Scientist: A phenylalanine on a strand sits among the hydrophobic residues of this site on a YheU family protein from Bdellovibrio. What does a nanobody need to cover it and its surroundings?

The target is: MNENNPENAAPIEIPKEVLSEQALRGVIDNFIQREGTDYGVSEISYETKMQQVQKQIDKGHVRIVFDPNTESVSLMPEQEWKKFQKR

The starting nanobody is: ELQLVESGGGLVQAGGSLTVSCAASGRPLSEYFVAWSRQAPGKERELVAGIAVNGGTRYADTVKGRFTISRDNAKNTLYLQMNSLKPEDTAMYYCAALKLISETSPNMRSYWGQGTQVTVSG

Modelled complex:
Amino acid sequence: MNENNPENAAPIEIPKEVLSEQALRGVIDNFIQREGTDYGVSEISYETKMQQVQKQIDKGHVRIVFDPNTESVSLMPEQEWKKFQKR
Amino acid sequence: ELQLVESGGGLVQAGGSLTVSCAASGRPLSEYFVAWSRQAPGKERELVAGIAVNGGTRYADTVKGRFTISRDNAKNTLYLQMNSLKPEDTAMYYCAALKLISETSPNMRSYWGQGTQVTVSG
Repeated sequence: MNENNPENAAPIEIPKEVLSEQALRGVIDNFIQREGTDYGVSEISYETKMQQVQKQIDKGHVRIVFDPNTESVSLMPEQEWKKFQKR
Repeated sequence: ELQLVESGGGLVQAGGSLTVSCAASGRPLSEYFVAWSRQAPGKERELVAGIAVNGGTRYADTVKGRFTISRDNAKNTLYLQMNSLKPEDTAMYYCAALKLISETSPNMRSYWGQGTQVTVSG
């Protein structure tokens, strides 16, 4: 099994309803902290940034993606997700 | 632990119908987000349909109105009824089950079947 034929499982998009409210906030929090860029420079509150990300998820502009290999959920912009699905 | 086995794939003519099944053992499917995913050779992998723990369903735009996902908790089986099949529905269809394992960090455990081939000719 160790020839690493097609990875164990491809990443999949999941709907937000799969996540508890607390888990969803954690995904958003990780995304904001991982980007590490704008909220430290701007005066926009952290909670406002979280709400902005939530709205982008609701509009479908940010996708929730599960990686079975790491067993983790993360966020990905829609355009990046579509490129990722190719091969 | 949860084990998933797909069945029901086969060859069908365009316009036809086919039901694929995913029998689960070890744990109740009702505890999981369960879904059908598919992959055709040289094509993008895509989620086809899913049922959340609360029973809510969702479908890929490419299959809405033609495919119906359902779950029979008494038989611990997930189904995908595929109607009005098109050649582009040809793919290996995989059953998946996902469960959140952390309250404060979104880690999930996933379980997958080996897939069942659906081939739509004509």

Colleague: That is target F66, numbering each chain sequentially, and binder L98, M108 and S110 in CDR3 all rest against it. Every structure here is computed, and every outcome is a prediction from a modelled interface rather than a measurement.

Scientist: The first round is E103->W in the binder's CDR3, where the glutamate grazes target Q22 and A23. What happens?

Colleague: The modelled interaction gets much weaker, and no reliable pose emerges. Tryptophan may be too bulky beside that helix. The starting design remains the current lead.

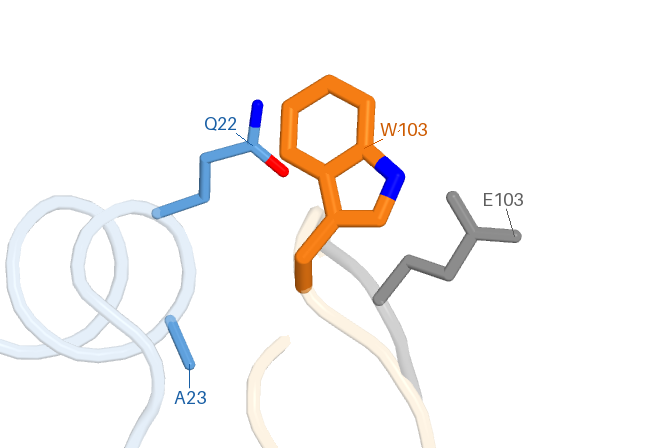
E103->W beside target Q22 and A23, with the old side chain gray, the new one orange and target residues blue. Each close-up shows one of several predicted models, with close polar atoms joined by dashes; the description keeps to bonds found in a majority of the models.

Scientist: What about P106->L in CDR3? The proline lies against target V27 and V73, with a backbone hydrogen bond to V73.

Colleague: Predicted strength is about the same. Leucine keeps that bond and leans on target A23, G26 and V27. Binder E103 gains a hydrogen bond to target S20 while binder L100 loses target A23, so the changes may cancel.

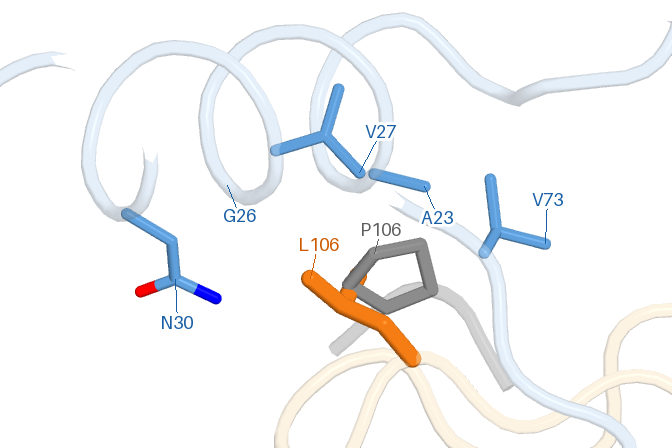
P106->L with target A23, G26, V27, N30 and V73.

Scientist: Binder I101 in CDR3 has no steady partner. How does I101->R fare?

Colleague: The modelled interaction holds level. Arginine forms a salt bridge with target E71, perhaps adding little because binder R109 already pairs with it.

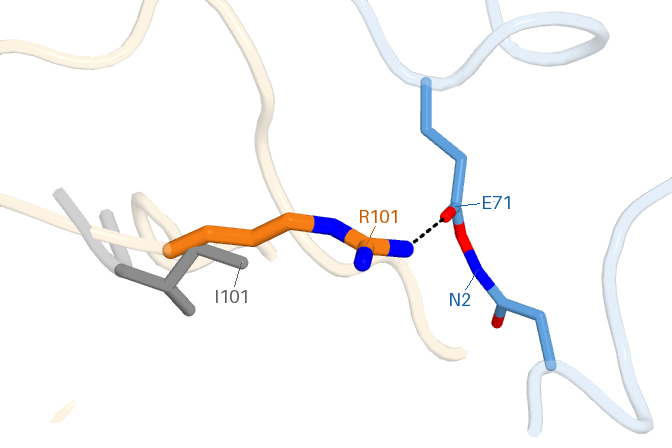
I101->R with target N2 and E71, the old binder laid onto the new pose.

Scientist: And R109->K, replacing that CDR3 partner of target E71?

Colleague: There is little change in the prediction. Lysine keeps the salt bridge, suggesting that either positive side chain serves.

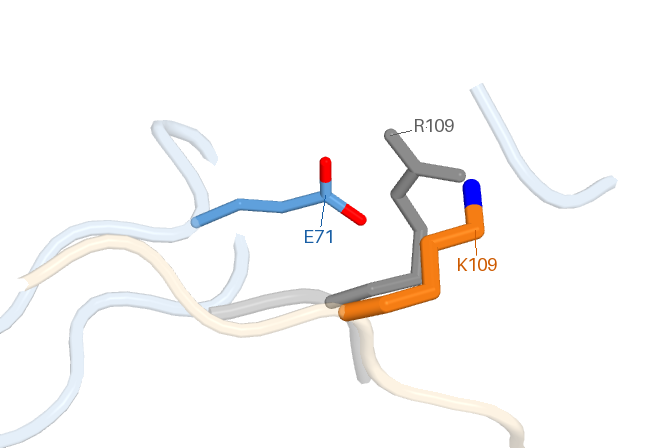
R109->K with target E71.

Scientist: In CDR3, L100 touches target L19 and A23. What does L100->F do?

Colleague: It weakens the modelled interaction, leaving no dependable pose. A rigid ring probably fits less well than leucine at the start of this helix.

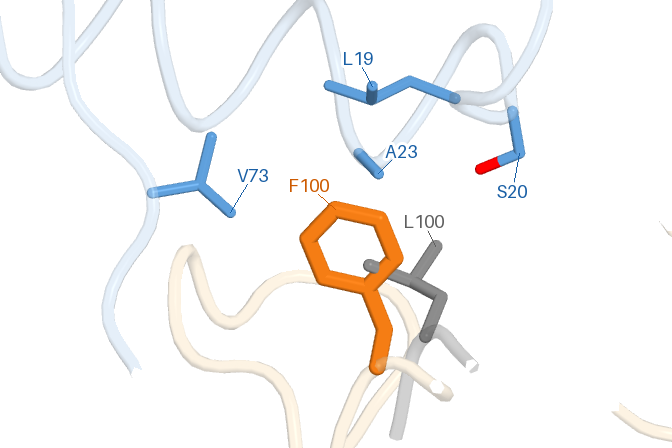
L100->F with target L19, S20, A23 and V73.

Scientist: The next replacement is L98->D, at the CDR3 leucine resting on target F66.

Colleague: The modelled interaction becomes far weaker. The binder cannot be placed confidently, but burying a charge against an aromatic ring is a likely cost.

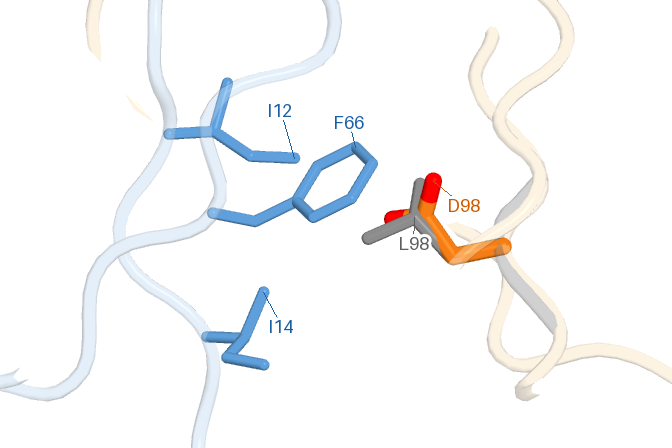
L98->D with target I12, I14 and F66, the variant laid onto the earlier design's pose.

Scientist: Over in CDR2, T57 makes no consistent target contact. What comes of T57->L?

Colleague: Predicted binding stays much the same. Leucine finds no partner either, presumably lying too far away, although binder T104 now packs against target Q22.

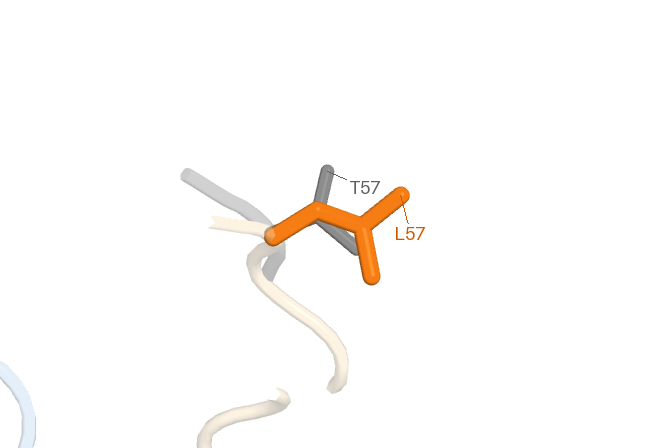
T57->L, with no target residue close enough to be drawn.

Scientist: Binder S110 in CDR3 sits against target F66. How about S110->Y?

Colleague: That gives a weaker modelled interaction, without a trustworthy pose. The space beside the target's ring may only suit a small side chain.

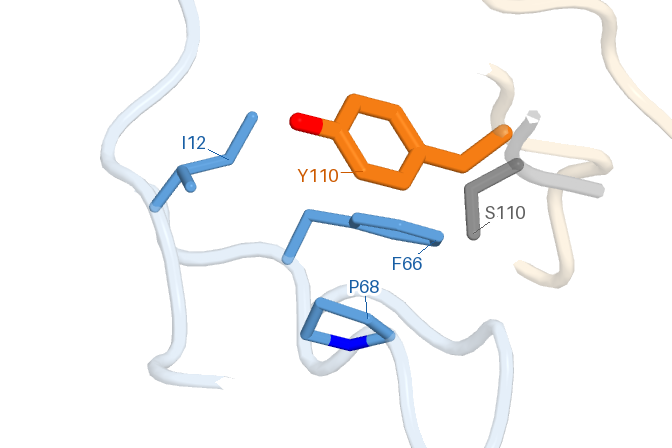
S110->Y with target I12, F66 and P68.

Scientist: And F33->A in CDR1, where the ring covers target P15 and V18?

Colleague: The modelled interaction weakens, and the pose is uncertain. Alanine probably cannot reach across that nonpolar surface.

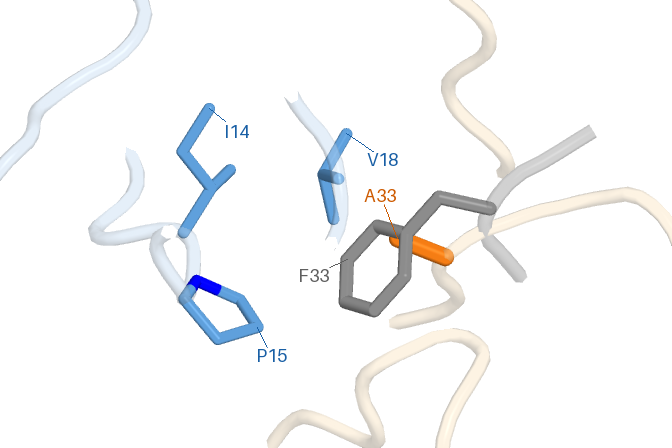
F33->A with target I14, P15 and V18.

Scientist: This round returns to binder L98, against target F66, with L98->M.

Colleague: The prediction is essentially unchanged. Methionine still touches that ring, and unlike aspartate it is nonpolar, which likely explains the tolerance.

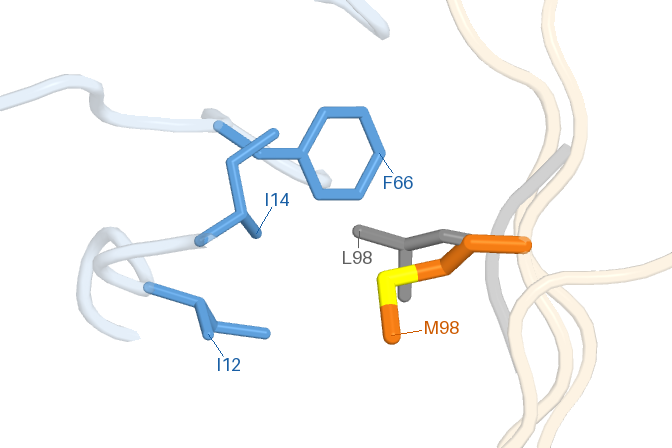
L98->M with target I12, I14 and F66.

Scientist: What about E103->Q, at the CDR3 glutamate that brushes target Q22 and A23?

Colleague: The modelled interaction is about as strong as before. Glutamine lies against target S20 and makes a backbone hydrogen bond with it. The charge seems dispensable when size is preserved. No replacement has been carried forward so far.

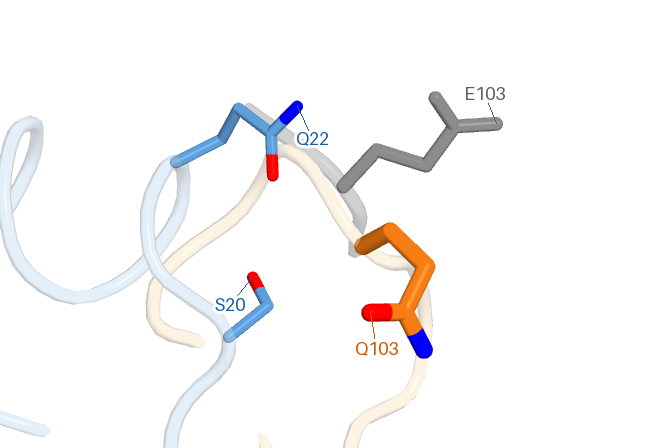
E103->Q with target S20 and Q22.

Scientist: In CDR3, N107 hydrogen-bonds to the backbone of target E71. What follows from N107->K?

Colleague: The modelled interaction gets stronger, and this becomes the current lead. Lysine bonds to the backbone of target T70 and lies along E71, so its reach and positive charge may suit this acidic spot. Elsewhere, binder E103 gains a hydrogen bond to target S20 and binder P106 meets target A23, while binder L98 loses target F66. The benefit may therefore be partly indirect.

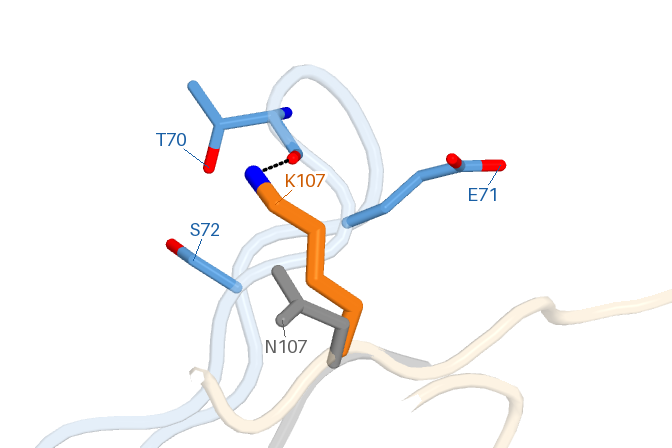
N107->K with target T70, E71 and S72.

Scientist: With K107 in the binder, next comes S105->R in CDR3. The serine has a backbone hydrogen bond with target N30.

Colleague: Predicted strength matches the current lead closely. The bond persists with arginine, probably because it does not depend on the side chain.

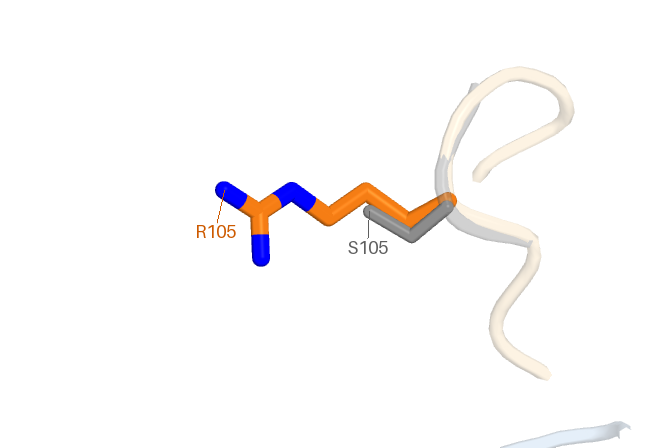
S105->R, with no target residue drawn.

Scientist: Its neighbour T104 only skims target Q22. Does T104->S matter?

Colleague: Hardly, in the prediction. Serine skims target G26 instead, and binder L98 regains target F66. The threonine's methyl group appears to contribute little.

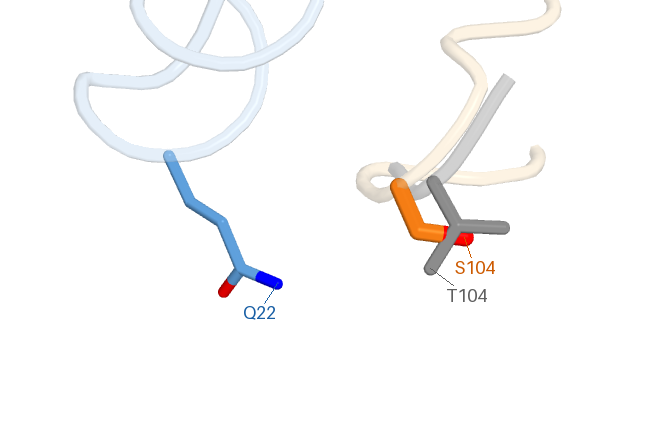
T104->S with target Q22.

Scientist: Binder M108 in CDR3 contacts target V18, F66 and V73, and shares a backbone hydrogen bond with E71. What does M108->D do?

Colleague: It makes the modelled interaction much weaker, with no convincing pose. Aspartate likely leaves a gap in this hydrophobic cluster and brings a charge that is costly to strip of water.

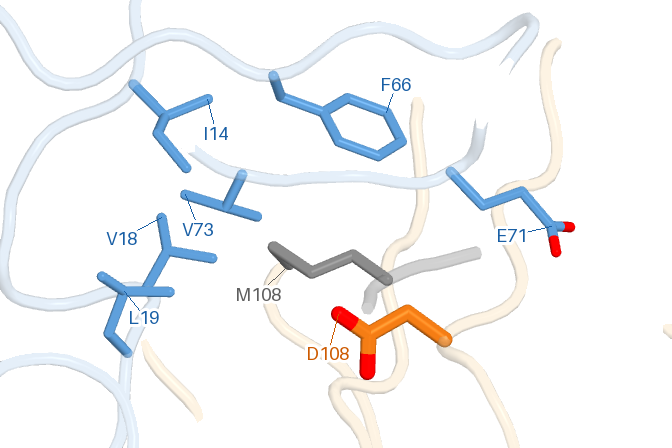
M108->D with target V18, F66, E71 and V73, the variant laid onto the earlier design's pose.

Scientist: In the current lead, binder L98 rests on target V18. How does L98->I compare?

Colleague: The modelled interaction stays level, so leucine is kept. Isoleucine contacts target F66, while binder M108 picks up target I14 and framework W112 meets target N5. Aliphatic side chains of this size seem interchangeable here.

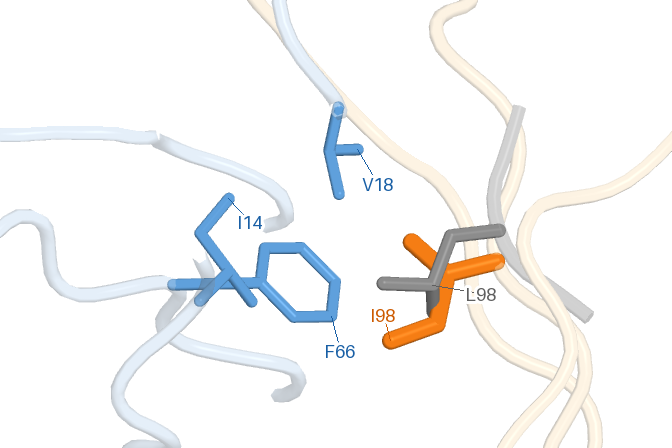
L98->I with target I14, V18 and F66.

Scientist: And M108->L, at the binder methionine lying among target V18, F66 and V73?

Colleague: The modelled interaction strengthens, and the replacement joins the current lead. Leucine keeps those partners and the backbone bond to target E71. Binder F33 adds target E17 and binder R109 adds packing against target E71, while binder W112 loses target I12. The unchanged local contacts do not explain the gain, though a less flexible, branched side chain may fit more snugly.

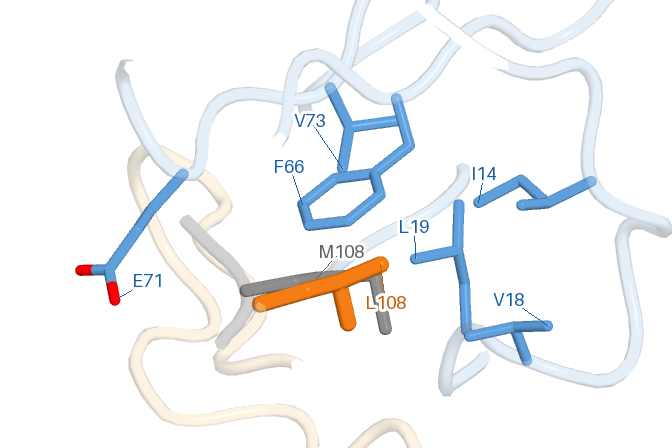
M108->L with target V18, F66, E71 and V73.

Scientist: Which design ranks highest overall?

Colleague: The one carrying N107->K and M108->L. Its modelled interaction is much stronger than the starting design's, and confidence in its predicted interface is moderate.

Its sequence is: ELQLVESGGGLVQAGGSLTVSCAASGRPLSEYFVAWSRQAPGKERELVAGIAVNGGTRYADTVKGRFTISRDNAKNTLYLQMNSLKPEDTAMYYCAALKLISETSPKLRSYWGQGTQVTVSG

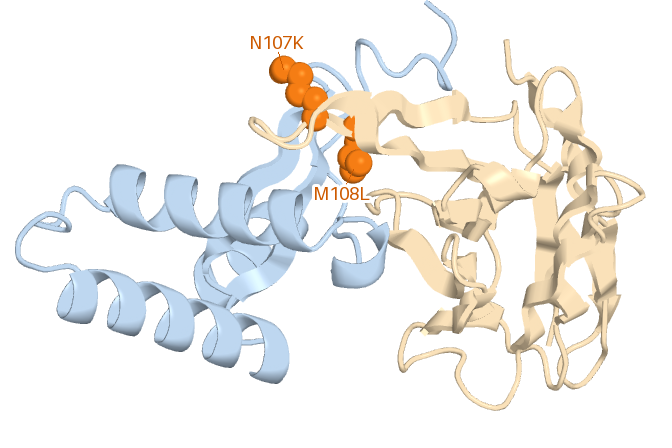
The whole final complex, with the target pale blue, the binder pale orange and the side chains changed by N107->K and M108->L as orange spheres.

Scientist: So what does this target want from a binder?

Colleague: The predictions favor a CDR3 that covers target V18, F66 and V73 with well-fitted nonpolar side chains while pairing its backbone with the strand at E71. In the binder, that means leucine at 108, leucine, isoleucine or methionine at 98, and leucine at 100, supported by the ring of F33 over target P15 and V18. Near target T70 and E71, they favor lysine at binder 107 and accept either arginine or lysine at 109.

Binder positions 57, 101, 104, 105 and 106 tolerate the replacements tried, without predicted gain. The predictions disfavor aspartate at binder 98 or 108, trimming F33 to alanine, and the bulky aromatics tried at 100, 103 and 110.